Redesigning a helical minibinder against an LTXXQ motif family protein

An arginine on one of the target's helices is the most distinctive feature of this site: a long, positively charged side chain beside the leucines and isoleucine that form the greasy part of the surface. The target is an LTXXQ motif family protein from Burkholderiaceae, and the sequence shown may be only one of its domains. The binder is a minibinder of 77 residues. Structures and binding effects alike are computed here, and nothing has been measured.

Target sequence: MTVATHDQVDTRISGLHTRLQITAAQEDLWQKVAQVMRDNAGTMDSLRQTRASHANSMSAVDDLKSYGQIADAHADGIRKLTSAFQALYDSMSDVQKKNADLIFQTDHHHSAKKG

Starting binder sequence: SEGMTDEEIEADARRHGRALAERFKRIVARNPGKSPAEREQLLELMFLFFGVLNAGIISNPRHLELIRRYMFEEAEQ

The arginine is the target's R19. In the starting model, the binder's second helix lies against it through Q41, E44, L45 and L48, while L45 and F49 also reach the target's L20 and I103. The binder's first helix covers the other end of the site, where R23, R26 and R30 meet F104, Q105, T106 and D107. Two more target arginines, R12 and R48, lie near the second helix and the loop that follows it. Each round below makes two changes to the best design so far.

The first round makes R23→K and R26→A on helix 1. R23 hydrogen-bonds to the backbone of the target's I103 and Q105 and rests on F104; R26 forms a salt bridge with D107. The modelled interaction gets much weaker, and the starting design stands. The model settles on no reliable placement, so the new contacts are unknown. Alanine cannot pair with D107, which may contribute, though the size of the drop is unexplained.

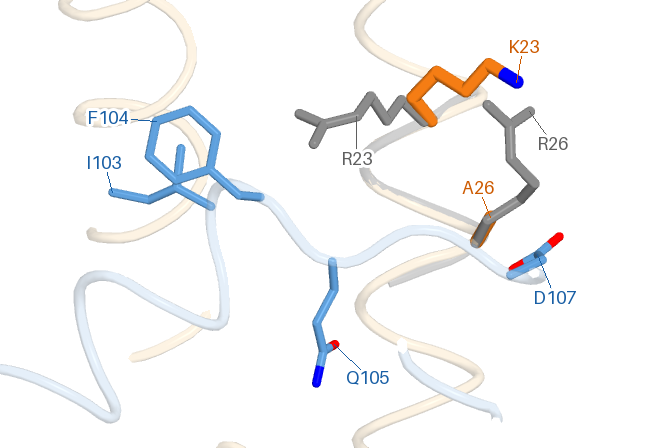
R23→K and R26→A, laid onto the earlier design's pose, near target residues I103, F104, Q105 and D107; the old side chains are gray, the new ones orange and the target's residues blue. In every panel, a dashed line is a polar contact in that particular model; the description keeps to bonds found in a majority of the models.

On helix 2, the next round makes E44→L and L48→I. E44 lies against the target's R19, and L48 sits among R12, G15, L16 and R19. Together they are predicted to diminish binding sharply, so neither is kept. Again the pose is too uncertain to read contacts from. A likely factor is that leucine removes a negative charge beside R19.

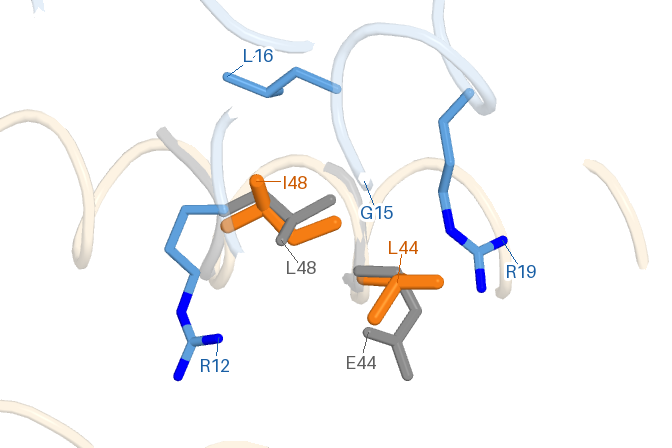
E44→L and L48→I, laid onto the earlier design's pose, near target residues R12, G15, L16 and R19.

Round three combines R26→E with L53→F. R26 pairs with the target's D107, while L53, on helix 2, hydrogen-bonds to H74 through its own backbone. The pair is predicted to impair binding, and the starting design remains the best. F53 now lies against L81, but E26 has only a marginal contact with T106, and R23 and R30 each lose a hydrogen bond to the target's backbone. Glutamate near D107 probably sets two negative charges against each other.

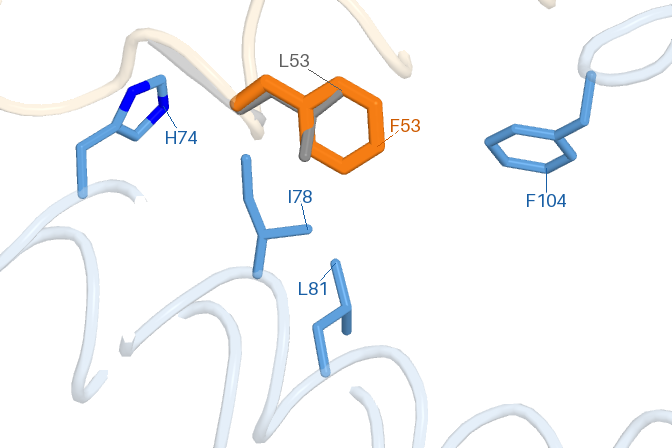
L53→F near target residues H74, I78, L81 and F104.

Next come E2→H, in the loop near the binder's start, and F47→Y on helix 2. E2 sits at the edge of contact with the target's R48; F47 lies against R12. The modelled interaction gets weaker, and both changes are dropped. Y47 keeps its place on R12 and adds a hydrogen bond, while H2 merely grazes A52. Losing the negative charge near R48 may outweigh that gain.

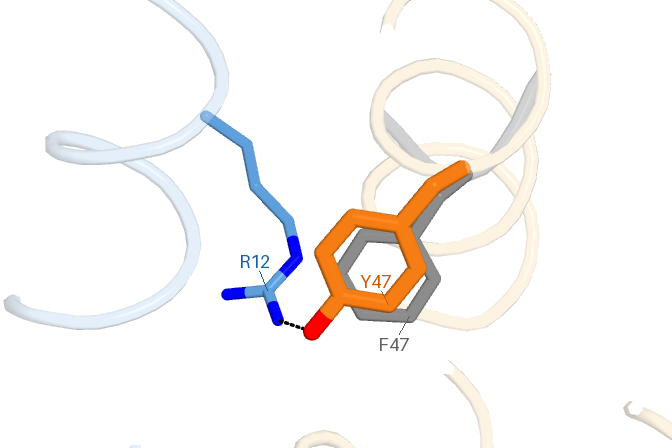
F47→Y near target residue R12.

In round five, L45→M and L64→T are tried. L45 nestles against R19, L20 and I103 of the target, and L64, on helix 3, covers Q8. Binding is predicted to be impaired, so the starting design carries on. M45 holds all its old contacts and reaches N99 as well, but T64 leaves Q8 and comes only marginally near R12. Threonine's smaller side chain probably covers less of the target.

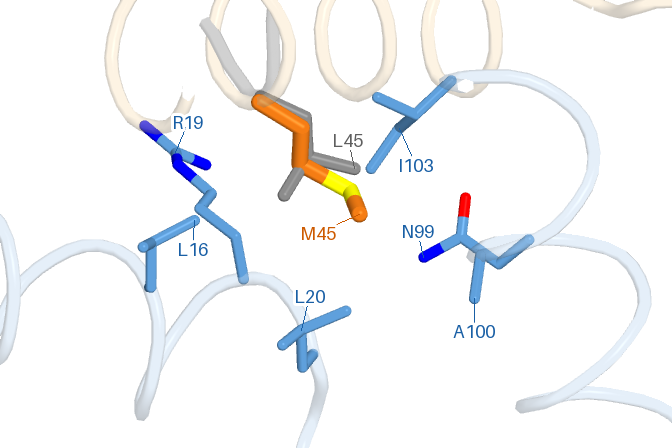
L45→M near target residues L16, R19, L20, N99, A100 and I103.

The following round pairs N31→H, in the loop after helix 1, with M46→E on helix 2. N31 lies against the target's L102, and M46 is just within reach of I103. The changes are predicted to impair binding severely and are set aside. No trustworthy pose emerges. A charged glutamate is presumably a poor neighbor for the greasy I103.

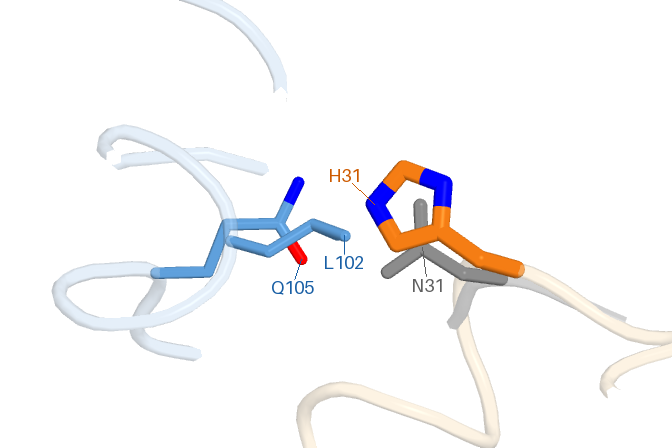
N31→H, laid onto the earlier design's pose, near target residues L102 and Q105.

Round seven makes Q41→L and F49→Y. Q41 hydrogen-bonds to both the backbone and the side chain of the target's R19; F49 sits among L16, L20, I103 and F104. The modelled interaction gets far weaker, leaving the starting design in place. The new contacts cannot be read with confidence, but leucine's side chain cannot form the hydrogen bonds that glutamine made, a plausible part of the loss.

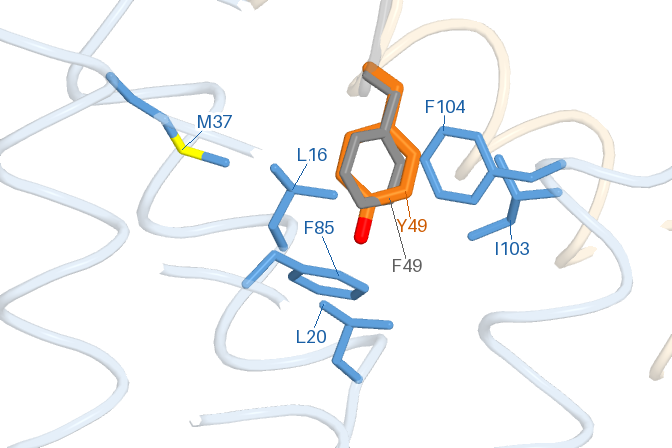
F49→Y, laid onto the earlier design's pose, near target residues L16, L20, M37, F85, I103 and F104.

E2→M is then combined with P61→H at helix 3. E2 is close to the target's R48, and P61 covers A4 and Q8. The outcome is a predicted loss of binding, and neither change is carried forward. H61 gains a hydrogen bond to Q8 but leaves A4, and M2 finds no lasting partner. Contacts made by R26, R30 and F47 also disappear. Methionine brings no charge to R48, which may be part of the cause.

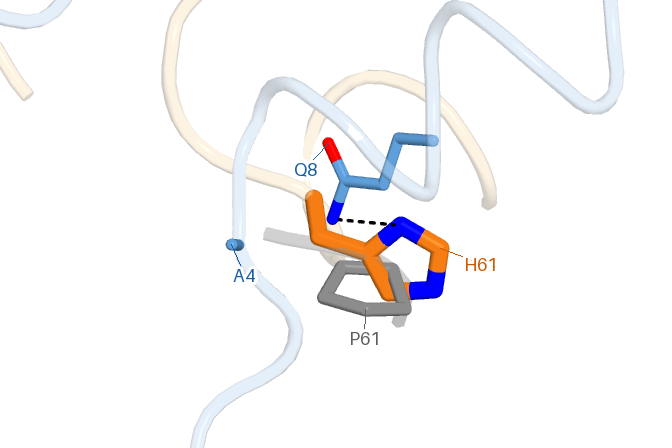
P61→H near target residues A4 and Q8.

Another round at position 2 makes E2→W together with L45→Q. E2 neighbors the target's R48, while L45 fills the space by R19, L20 and I103. This is predicted to diminish binding greatly, so the starting design still stands. The model gives no dependable pose. Polar glutamine is probably ill suited to the greasy surface of L20 and I103.

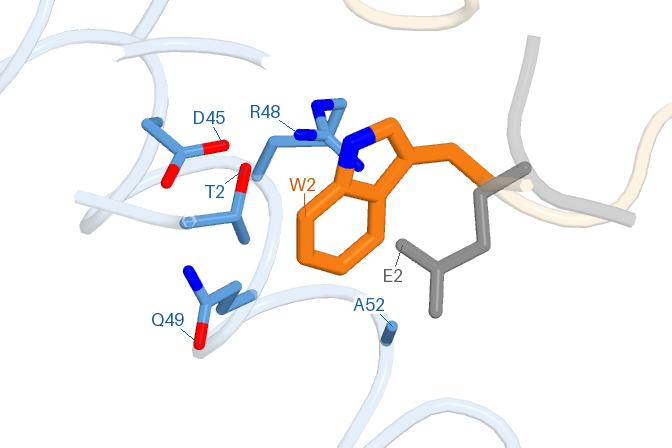
E2→W, laid onto the earlier design's pose, near target residues T2, D45, R48, Q49 and A52.

Round ten turns to R30→Q and L45→I. R30 hydrogen-bonds to the backbone of the target's T106 and lies against D107 and H110; L45 touches R19, L20 and I103. The modelled interaction gets weaker, and both original residues are retained. Q30 hydrogen-bonds to Q105 and D107, whereas I45 no longer touches L20 and F47 loses R12. Glutamine also lacks the positive charge that suits D107, a possible reason.

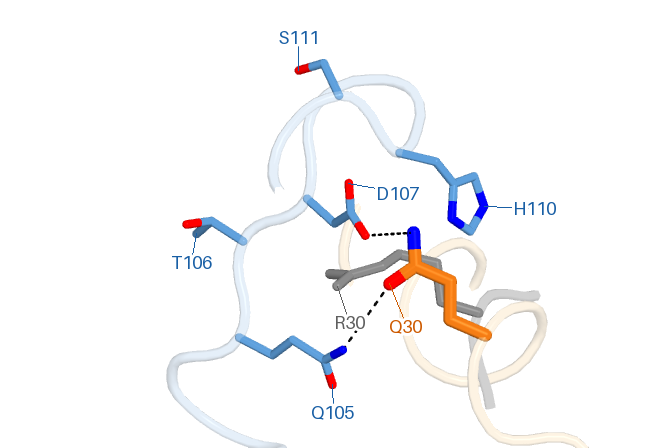
R30→Q near target residues Q105, T106, D107, H110 and S111.

Two larger side chains come next, I27→F on helix 1 and G56→H in the loop after helix 2. I27 rests on the target's L102; G56 hydrogen-bonds to R48 through its backbone. Binding is predicted to be strongly impaired, and the changes go no further. With no reliable pose, the cause is uncertain, but the added bulk may not fit.

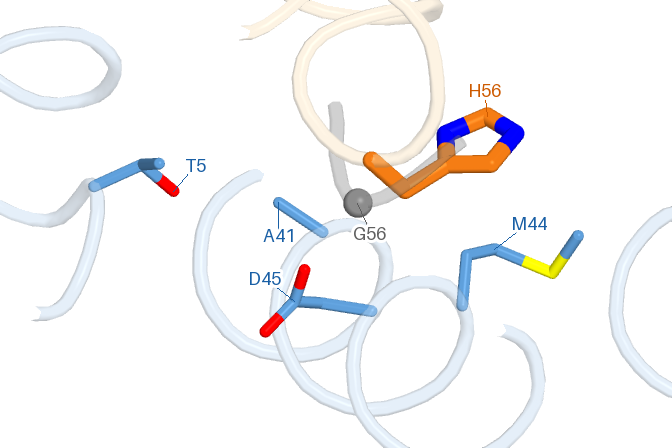
G56→H near target residues T5, A41, M44 and D45.

The next round makes I27→H and R30→E. I27 rests on L102, and R30 makes its hydrogen bond to the backbone of T106 beside D107 and H110. The pair is predicted to weaken binding heavily, so the starting design persists. The pose is again unreliable. E30 would bring a negative charge toward D107, which likely counts against it.

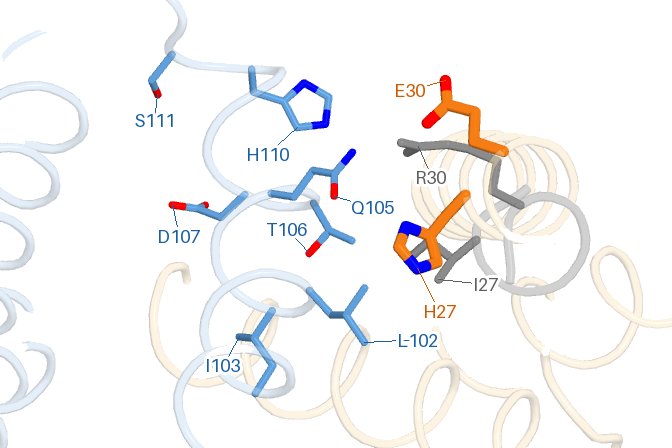
R30→E and I27→H near target residues L102, I103, Q105, T106, D107, H110 and S111.

Round thirteen makes I27→T and Q41→N. As before, I27 lies on the target's L102, and Q41 hydrogen-bonds to the backbone and side chain of R19. The changes are predicted to boost binding, and both are carried forward in a new best design. T27 keeps L102 and adds Q105, N41 preserves every contact of the old glutamine, and R23 loses its bond to the backbone of Q105. Threonine's polar group may suit Q105 better, though the two changes are not separated.

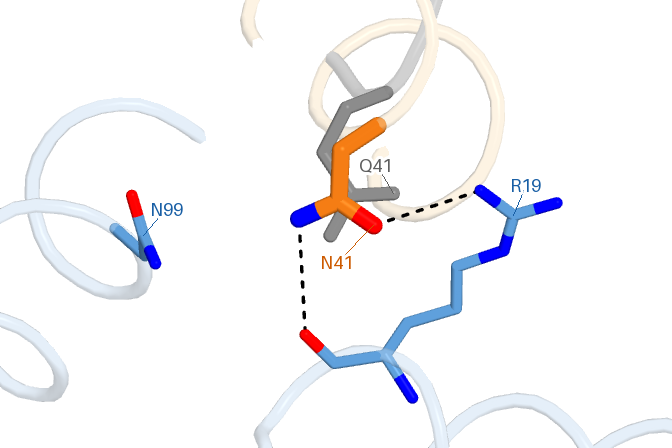
Q41→N near target residues R19 and N99.

From this new best, a round makes E44→K and L48→F. E44 lies against the target's R19, and L48 now touches R12, G15 and L16. The modelled interaction gets drastically weaker, so the design with T27 and N41 holds. No pose can be trusted. Lysine beside R19 probably sets like charges against each other.

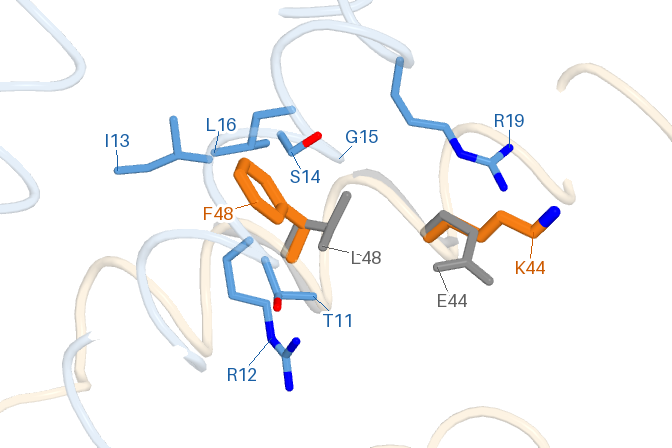
L48→F and E44→K, laid onto the earlier design's pose, near target residues T11, R12, I13, S14, G15, L16 and R19.

Round fifteen makes K34→L, in the loop before helix 2, and L48→D. K34 is barely within reach of the target's L102; L48 covers R12, G15 and L16. Together they are predicted to improve binding, and both join the best design so far. L34 now rests on L102, while D48 forms salt bridges with R12 and R19 and still touches G15 and L16. E38 also pairs with K98, although a few older contacts are lost and the binder's R68 comes close to the similarly charged R12. A negative charge between two arginines offers a likely reason, but L34 may share the credit.

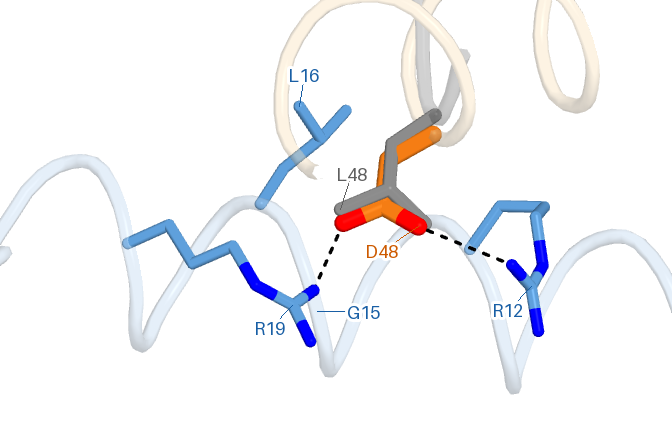
L48→D near target residues R12, G15, L16 and R19.

Helix 1 is revisited with R23→N and R26→Y. R23 hydrogen-bonds to the backbone of the target's I103, and R26 keeps its salt bridge with D107. Predicted binding is essentially unchanged, and the existing best is kept. N23 moves onto T106, while Y26 makes no lasting contact. L53 regains its backbone hydrogen bond to H74 as E38 loses K98; such exchanges may roughly cancel.

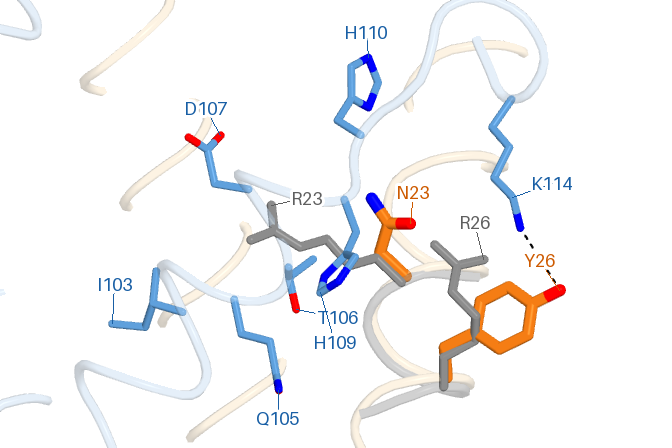
R26→Y and R23→N near target residues I103, Q105, T106, D107, H109, H110 and K114.

Another round makes E44→Y and G51→E on helix 2. E44 now forms a salt bridge with the target's R19, and G51 is only just near R12. The result is a large predicted loss of binding, and both changes are rejected. E51 does form a salt bridge with R12, and Y44 stays against R19, but without a charge to pair with it. That missing charge may matter, yet the contacts, which include several gains elsewhere, do not explain so large a fall.

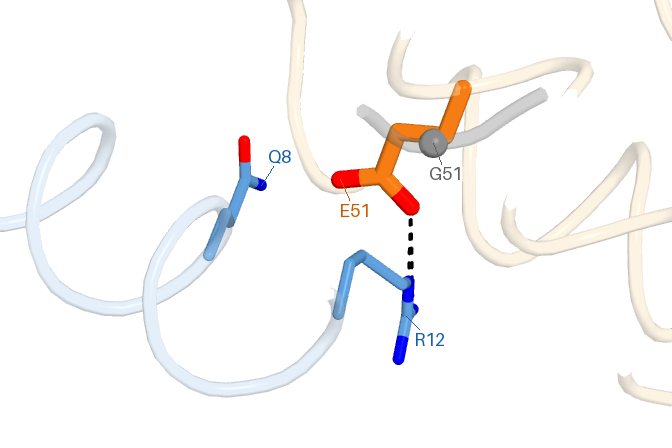
G51→E near target residues Q8 and R12.

Round eighteen makes N41→Y and L42→F. N41 hydrogen-bonds to the backbone of the target's R19, and L42 rests on L102. The modelled interaction gets very much weaker, and neither change is kept. Y41 retains its bond to R19 and adds one to Q21, F42 adds N99, and N31 and E38 lose L102 and K98. The listed contacts do not account for the drop; the extra bulk of two aromatic rings may strain the fit.

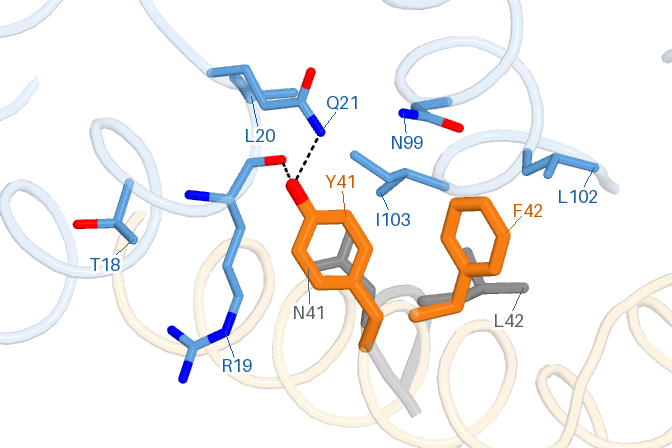
N41→Y and L42→F near target residues T18, R19, L20, Q21, N99, L102 and I103.

The best design overall is therefore the one reached in round fifteen, carrying I27→T, K34→L, Q41→N and L48→D. It is predicted to bind far more strongly than the starting design.

Final binder sequence: SEGMTDEEIEADARRHGRALAERFKRTVARNPGLSPAERENLLELMFDFFGVLNAGIISNPRHLELIRRYMFEEAEQ

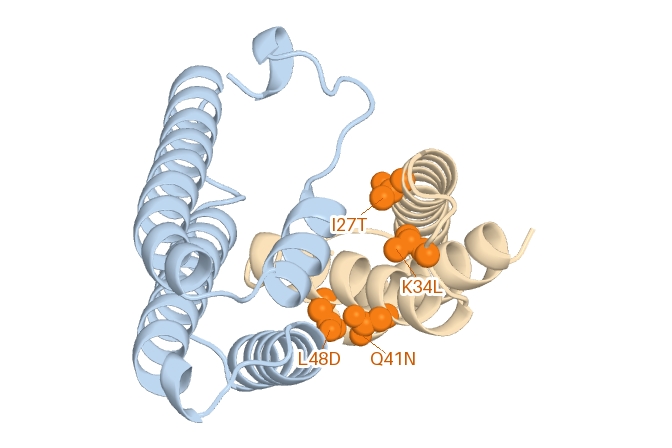
The whole final complex, with the target in pale blue, the binder in pale orange and the side chains that differ from the start as orange spheres.

The predictions favor a binder that answers this target's arginines with acids. E44 and D48 face R19, D48 also faces R12, and E2 pairs with R48 in the final model. Every replacement of E44 or E2 scores as a loss, though always alongside another change. An added acid is not enough by itself, since E51 reaches R12 in a design predicted to be much weaker.

Near D107 the preference reverses. R30 should stay basic, as both glutamine and glutamate accompany losses there. R26 is less clear: the glutamate and alanine versions fall, but tyrosine, paired with N23, holds level, so its salt bridge may be dispensable. An acid facing D107 is best avoided.

Between these charged ends, the target wants greasy side chains of the right shape. Leucine at position 45 suits L20 and I103 better than methionine, isoleucine or glutamine in the combinations tried, and F49 fills the space by L16, I103 and F104. L34 and L42 cover L102. At position 27, small threonine is favored over phenylalanine or histidine, and at 41, asparagine keeps the hydrogen bonding to R19 without the bulk of tyrosine. Because changes came in pairs, these single-position preferences remain tentative.